Engineer: The target is a winged helix DNA-binding protein from Candidatus Nanohaloarchaeota archaeon SVXNc.

Target sequence: MKSKTQSKARELFLKDKPTEIAIAVKRKPSLNARKISETTDTTYSHAVRVLNKMEKLDLLNSKRKGRSKKYSLTEKGDKLSEGLIETFGISPKESELERNLE

Starting binder: MSLEEILEEYKEFLKKVGKRFSRRIRRILYIFYAMAKMGKDFVDIKDLEELVDEIEELIKKENSKATKKDAKKLIKLMKEIVKEIKKEKEEE

Analyst: All structures and outcomes here are computed, not measured.

Engineer: Binder Arg27, in helix 2, grips target Leu14 and salt-bridges Asp16; binder loop residue Phe42 lies against target Glu75, Lys76 and Lys79. What happens with p.Arg27Met/p.Phe42Ala?

Analyst: Predicted binding stays level, so the start remains the reference. Met27 meets target Leu14, Lys15 and Phe88, while Ala42 keeps only Lys76. Nonpolar packing may offset the lost salt bridge.

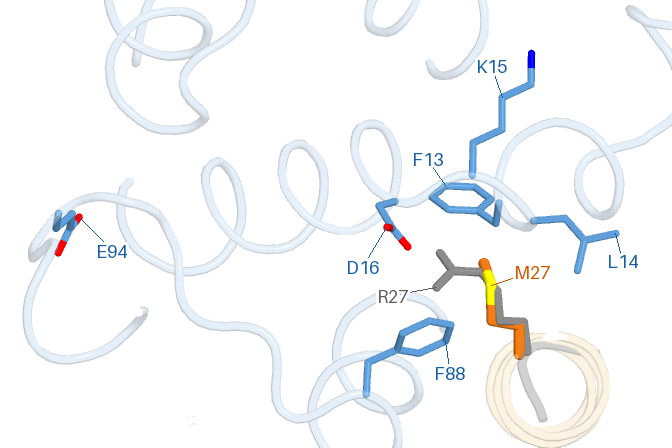
p.Arg27Met near target Leu14, Asp16 and Phe88, with the old side chain gray, the new orange and target residues blue. The close-ups each come from a single predicted structure, whose polar contacts are dashed; the text goes by what most predictions agree on, which may be fewer bonds.

Engineer: Binder Met38, in helix 2, rests on target Lys79 and Leu80. Does p.Arg27Asn/p.Met38Ile enhance affinity?

Analyst: No, predicted affinity is greatly diminished, with no reliable placement. Asparagine may be too short and polar, or branched isoleucine may fit poorly.

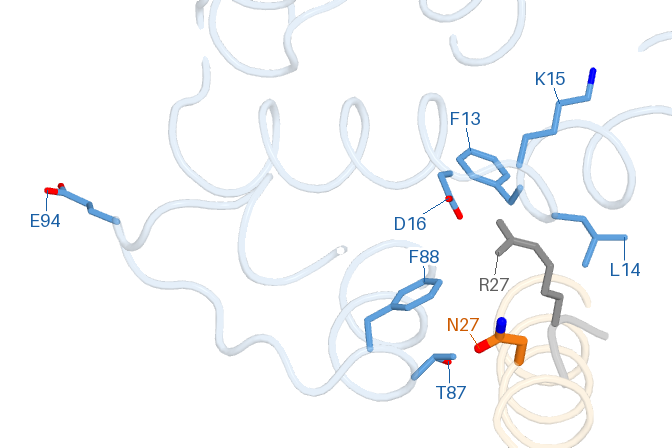
p.Arg27Asn near target Leu14 and Asp16.

Engineer: Binder Arg24, in helix 2, makes no lasting target contact. Where does p.Arg24Glu/p.Arg27Met stand?

Analyst: Far behind the reference in the predictions. The binder shifts, Met27 meets target Leu14 and Leu97, and several contacts with target Arg10 disappear. Met27 is tolerated alongside Ala42, so suspicion falls on the charge reversal, though Glu24 makes no steady contact either.

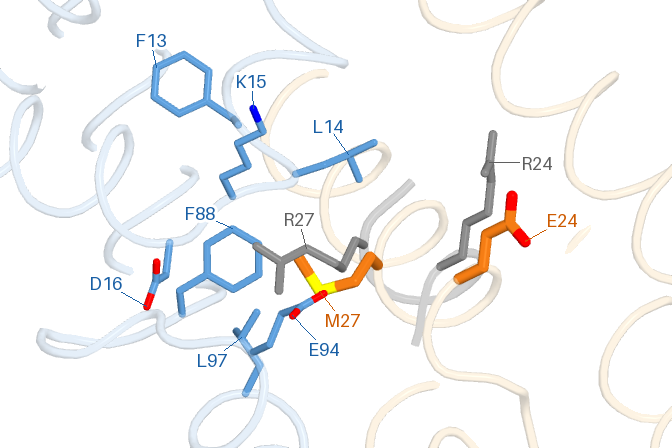
p.Arg24Glu/p.Arg27Met near target Leu14, Asp16 and Leu97.

Engineer: Binder Arg23, in helix 2, pairs with target Asp16. In helix 3, Asp47 grazes target Lys8 and Arg10, and Leu51 leans on Arg10. Would p.Arg23Tyr/p.Asp47Gln/p.Leu51Tyr make the binder better?

Analyst: Probably not; it models worse. Tyr23 hydrogen-bonds target Asp16, Gln47 brushes Ser7 and Tyr51 stays on Arg10. Binder Glu50 loses its salt bridges, so weaker charge pairing may contribute.

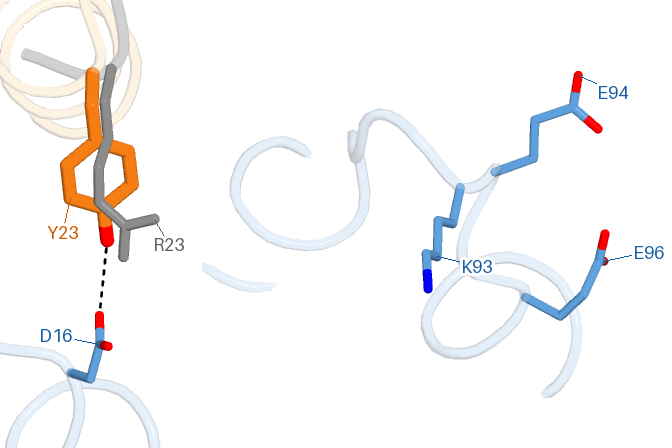
p.Arg23Tyr near target Asp16 and Glu94.

Engineer: Binder Met35, in helix 2, touches target Arg10; Glu50, in helix 3, pairs with target Lys8 and Arg10. Is p.Met35Asp/p.Met38Tyr/p.Glu50Tyr an upgrade?

Analyst: No, it's a large predicted downgrade, without a dependable pose. Aspartate may be costly to bury, and the tyrosines may crowd the interface.

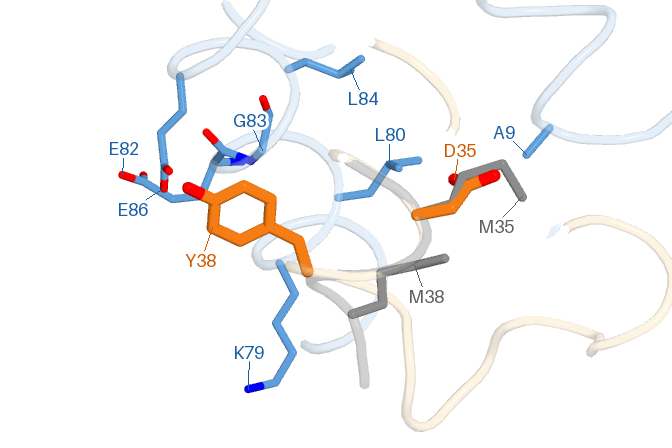
p.Met35Asp/p.Met38Tyr laid onto the reference pose, near target Lys79, Leu80 and Leu84.

Engineer: Binder Leu7, in helix 1, has no steady target contact. In helix 2, Tyr30 covers target Thr87 and Phe88, and Lys37 pairs with Glu86. Is p.Leu7Thr/p.Tyr30Met/p.Lys37Asn worse?

Analyst: No, it is predicted to be better and becomes the reference. Thr7 stays uninvolved, Met30 keeps both partners, and Asn37 hydrogen-bonds target Lys79's backbone beside Gly83. Binder Arg26 now reaches target Ile90. Smaller side chains may let the helices sit closer, though no change is isolated.

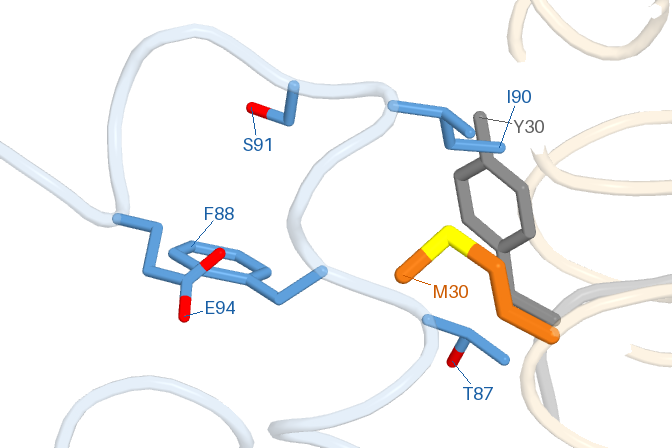
p.Tyr30Met near target Thr87, Phe88 and Ile90.

Engineer: In binder helix 1, Lys11 pairs with target Glu86 and Lys15 touches Ile90. What happens with p.Lys11Gln/p.Lys15Trp/p.Arg23Lys?

Analyst: Binding probably deteriorates. Gln11 bonds to target Glu86's backbone, Trp15 meets Gly89 and Lys23 lets go of Asp16. Lost salt bridges may matter, as may binder Arg26 leaving target Ile90.

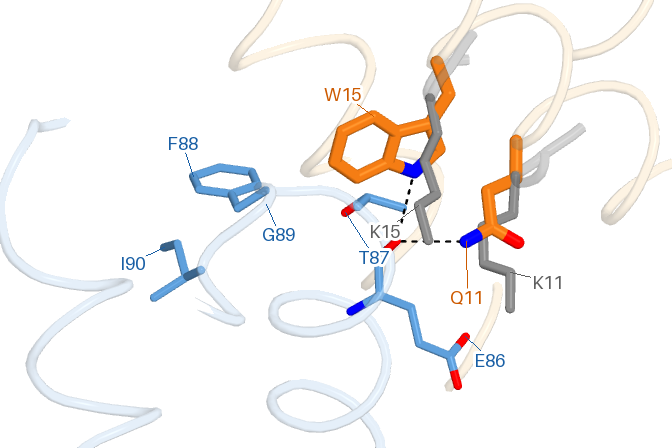
p.Lys11Gln/p.Lys15Trp near target Glu86, Gly89 and Ile90.

Engineer: Binder Arg27 still holds target Leu14 and Asp16, and binder loop residue Asp44 has no regular partner. Does p.Arg27His/p.Met35Arg/p.Asp44Trp enhance affinity?

Analyst: No, expected affinity falls sharply, and no convincing complex forms. Histidine lacks arginine's reach, and Arg35 could repel target Arg10.

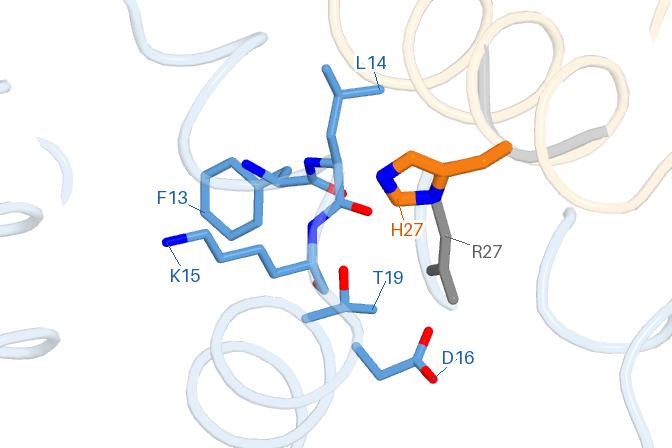
p.Arg27His laid onto the reference pose, near target Leu14 and Asp16.

Engineer: Binder Asp47 only skims target Ser7 and Arg10, while binder Glu50 salt-bridges Arg10. Where does p.Asp47Glu/p.Glu50Leu stand?

Analyst: Ahead in the predictions, making it the reference. Glu47 touches target Lys8 and takes over the Arg10 salt bridge, while Leu50 lies against that arginine. Glutamate's extra reach plausibly frees position 50 for nonpolar packing. Binder Arg26 also gains a hydrogen bond to target Ile90's backbone.

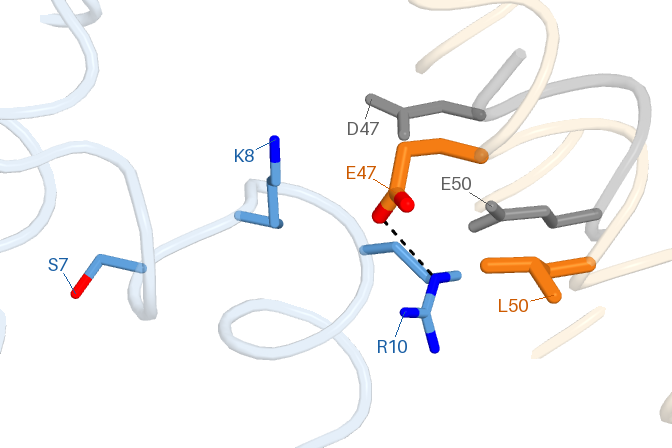
p.Asp47Glu/p.Glu50Leu near target Ser7, Lys8 and Arg10.

Engineer: In binder helix 2, Arg26 and Asn37 bond to the target backbone at Ile90 and Lys79 respectively. Would p.Arg26Phe/p.Arg27His/p.Asn37Phe make the binder better?

Analyst: Probably not; it models far worse. The binder moves, putting Phe26 on target Phe88, His27 on Leu101 and Phe37 on Lys76, Lys79 and Leu80. Phenylalanine side chains cannot supply those hydrogen bonds, which may unseat the helix.

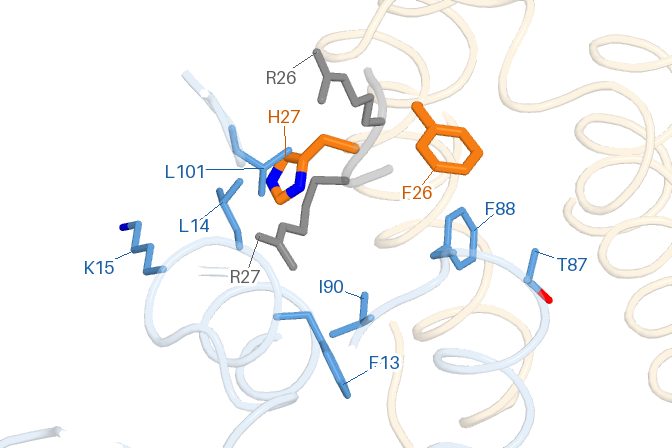
p.Arg26Phe/p.Arg27His near target Phe88, Ile90 and Leu101.

Engineer: Binder Leu14, in helix 1, contacts target Thr87 and Ile90; binder Arg23 now only brushes target Asp16 and Pro92. Is p.Leu14Val/p.Arg23Gln/p.Asn37Arg an upgrade?

Analyst: No, it's a steep predicted downgrade. The pose shifts, and Val14 and Gln23 have no steady partners. Arg37 salt-bridges target Glu82 and Glu86, apparently without compensating for lost packing around Ile90.

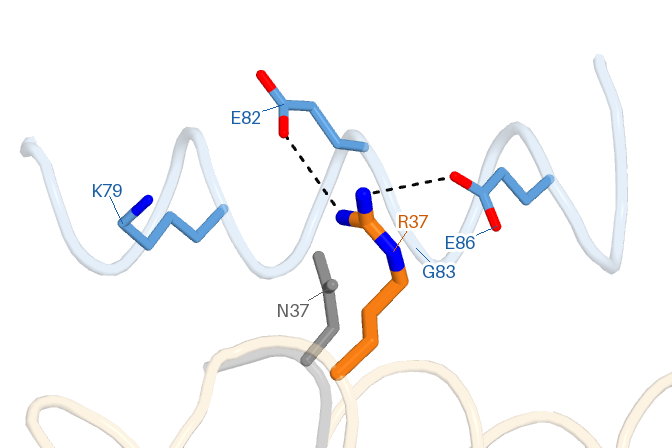
p.Asn37Arg near target Lys79, Glu82 and Glu86.

Engineer: Binder Gly18, in helix 1, grazes target Ile90; Ala34, in helix 2, nestles against target Leu80, Gly83 and Leu84. Is p.Gly18Glu/p.Ala34Tyr/p.Glu47Arg worse?

Analyst: Yes, much worse by prediction, with no trustworthy pose. Tyrosine probably overfills alanine's space, and Arg47 would face target Arg10 with like charge.

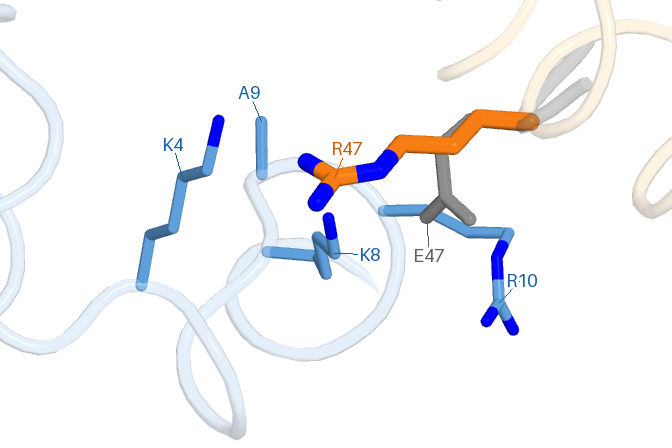
p.Glu47Arg laid onto the reference pose, near target Lys8 and Arg10.

Engineer: Binder Lys15 lightly touches target Glu86 and Ile90; Glu54, in helix 3, skims target Leu14. What happens with p.Lys15Ile/p.Glu54Leu?

Analyst: Binding probably stays level, and the reference stands. Ile15 remains marginal and Leu54 finds no lasting partner, suggesting both sit at the rim.

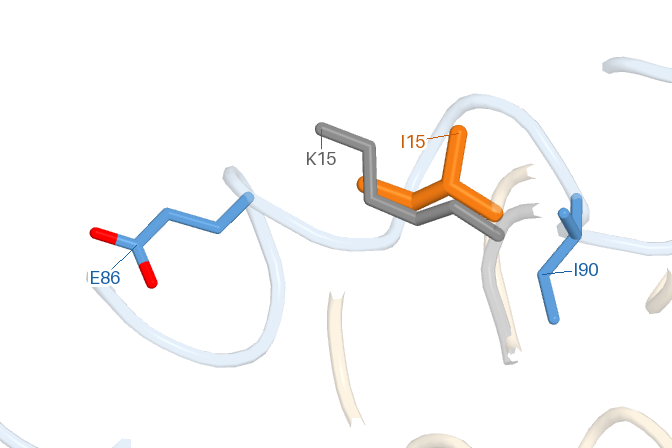
p.Lys15Ile near target Glu86 and Ile90.

Engineer: Binder Met35 still lies on target Arg10, and binder Asn37 against target Gly83. Does p.Met35Asp/p.Asn37Tyr enhance affinity?

Analyst: No, computed affinity is greatly diminished and the placement is uncertain. An acid near arginine sounds attractive, but position 35 may need nonpolar bulk; tyrosine could also crowd target Gly83.

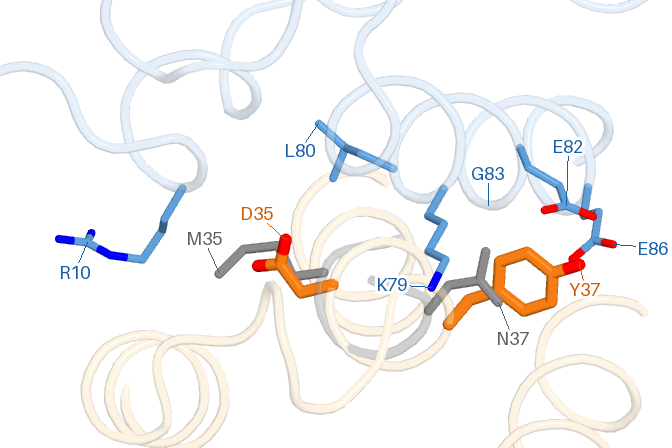
p.Met35Asp/p.Asn37Tyr laid onto the reference pose, near target Arg10, Lys79 and Gly83.

Engineer: Binder Tyr33, in helix 2, spans target Gly83, Glu86 and Thr87, hydrogen-bonding Glu86. Where does p.Tyr33Val/p.Ala34Gln/p.Asn37Tyr stand?

Analyst: Far behind in the predictions, with no settled arrangement. Valine cannot make that bond, and larger residues at 34 and 37 may push the helices apart.

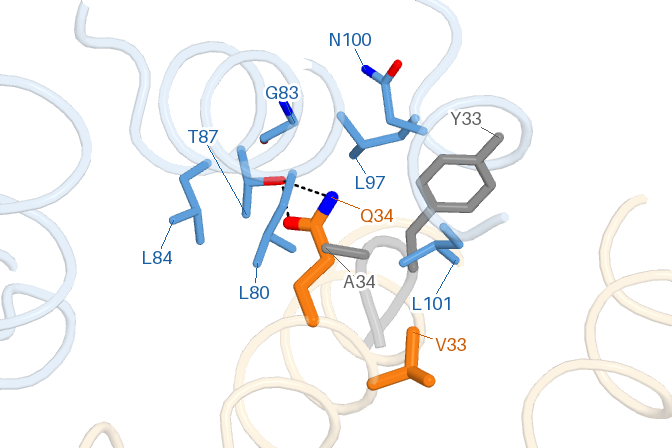
p.Tyr33Val/p.Ala34Gln near target Leu80, Gly83, Leu84 and Thr87.

Engineer: Returning to binder Gly18, Ala34 and Phe42, would p.Gly18Ala/p.Ala34Gly/p.Phe42Glu make the binder better?

Analyst: Probably not; it models much worse. Ala18 meets target Ile90, but binder Lys19 and Met30 lose it. Gly34 only skims alanine's former partners, and Glu42 keeps just target Lys76. Thinner packing may contribute, but the responsible change is unclear.

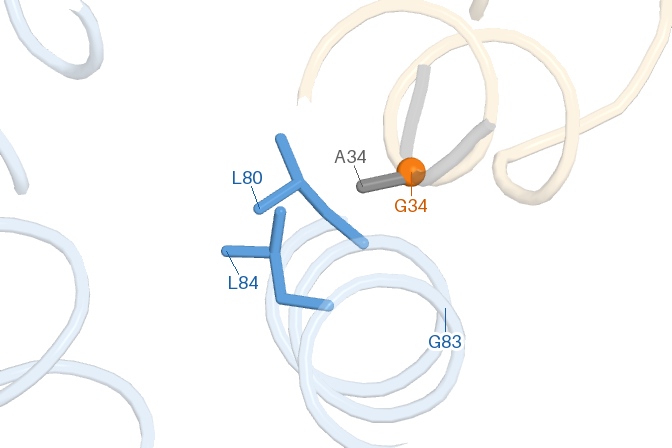
p.Ala34Gly near target Leu80, Gly83 and Leu84.

Engineer: Binder Lys73, in helix 4, has no steady target contact. Is p.Arg27Met/p.Ala34Gly/p.Lys73Arg an upgrade?

Analyst: No, it's a predicted sideways move, leaving the reference in place. Met27 keeps target Leu14 and Lys15, Gly34 touches lightly and Arg73 stays uninvolved. Glycine can evidently be tolerated, so the previous drop likely involves Ala18 or Glu42.

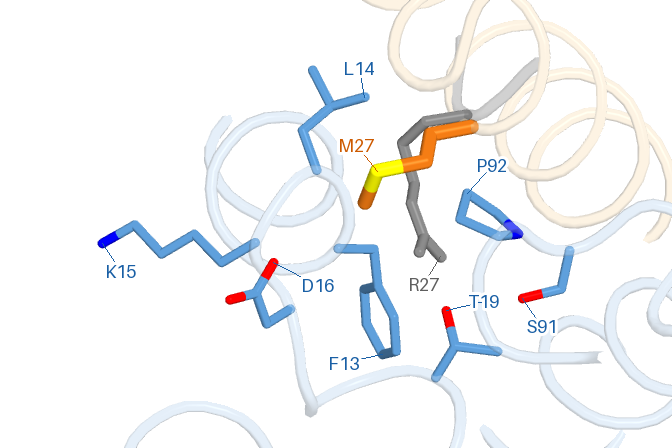
p.Arg27Met near target Leu14, Lys15 and Asp16.

Engineer: Binder Ile31, in helix 2, rests on target Phe13, with binder Met35 on target Arg10 and binder Lys15 at the rim. Is p.Lys15Leu/p.Ile31Val/p.Met35Leu worse?

Analyst: No, it is predicted to be better and becomes the reference. Leu15 meets target Thr87, Val31 touches Phe13 and Leu14, and Leu35 keeps Arg10. Binder Glu47 adds a bond to target Arg10's backbone, and binder Leu51 reaches target Leu14. Together, the changes may give a snugger nonpolar fit.

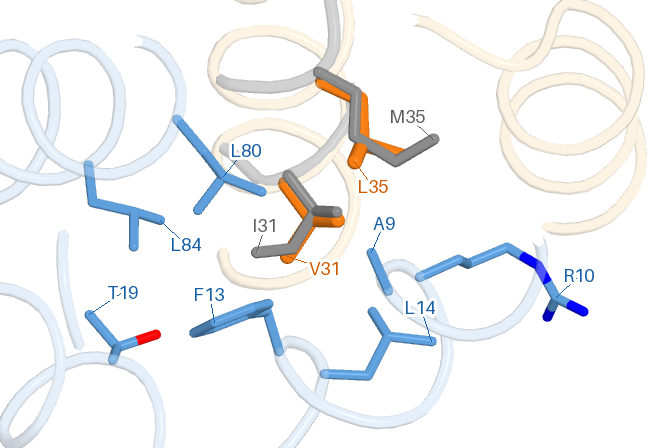
p.Ile31Val/p.Met35Leu near target Arg10, Phe13 and Leu14.

Engineer: Binder Arg26 holds target Ile90 and Pro92, binder Ile28 in helix 2 grazes target Leu14, and binder Glu47 clasps target Arg10. What happens with p.Arg26Glu/p.Ile28Pro/p.Glu47Ser?

Analyst: Binding probably deteriorates. Glu26 disengages, Pro28 touches target Leu14, and Ser47 touches Arg10 without the polar bonds. Losing these anchors likely costs, and proline may strain the helix.

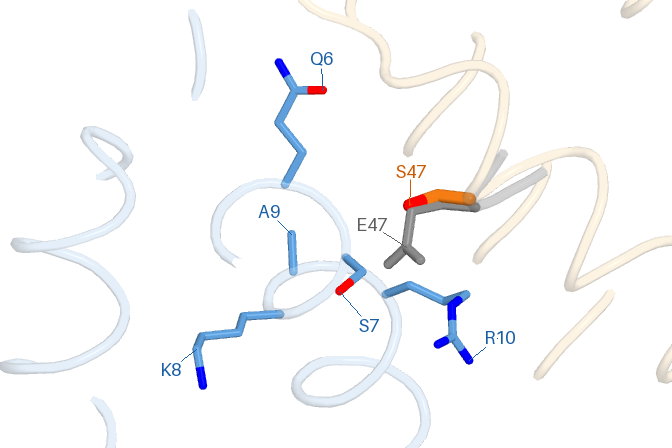
p.Glu47Ser near target Ser7 and Arg10.

Engineer: Which design is best overall?

Analyst: The one combining p.Leu7Thr/p.Tyr30Met/p.Lys37Asn, p.Asp47Glu/p.Glu50Leu and p.Lys15Leu/p.Ile31Val/p.Met35Leu. It is predicted to bind far better than the start, with a confidently modelled interface.

Final binder: MSLEEITEEYKEFLLKVGKRFSRRIRRILMVFYALANMGKDFVDIKELELLVDEIEELIKKENSKATKKDAKKLIKLMKEIVKEIKKEKEEE

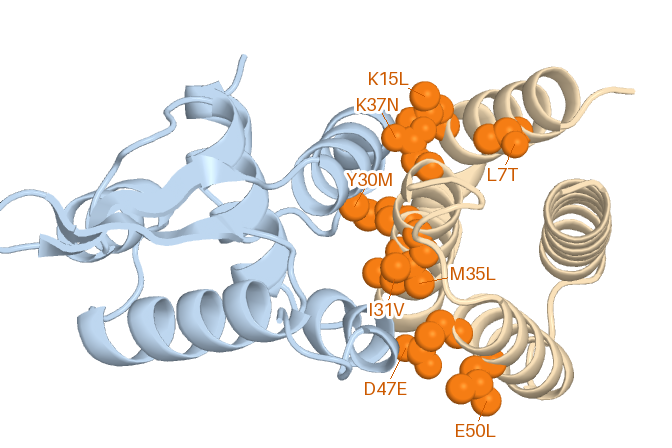
The final complex, with the target pale blue, the binder pale orange and side chains differing from the start as orange spheres.

Engineer: What does this target want from a binder?

Analyst: The predictions favor a close-fitting, largely nonpolar face on binder helix 2: Met30 on target Thr87 and Ile90, Val31 on Phe13 and Leu14, small Ala34 against Gly83, and Met38 on Leu80. Around target Arg10, they favor leucines at binder positions 35, 50 and 51, with Glu47 supplying the opposite charge.

Polar anchors border that face: binder Arg26 and Asn37 bond to the target backbone, and Tyr33 to target Glu86. Binder position 27 suits a long side chain, arginine or methionine, over target Leu14. Binder Leu14 and Leu15 add packing on target Ile90 and Thr87.

The predictions disfavor variants with bulk at binder positions 34 or 37, charge at 35, shorter polar residues at 27, or the anchors at 26 and 47 removed. Since changes come in groups, these single-position preferences remain inferences.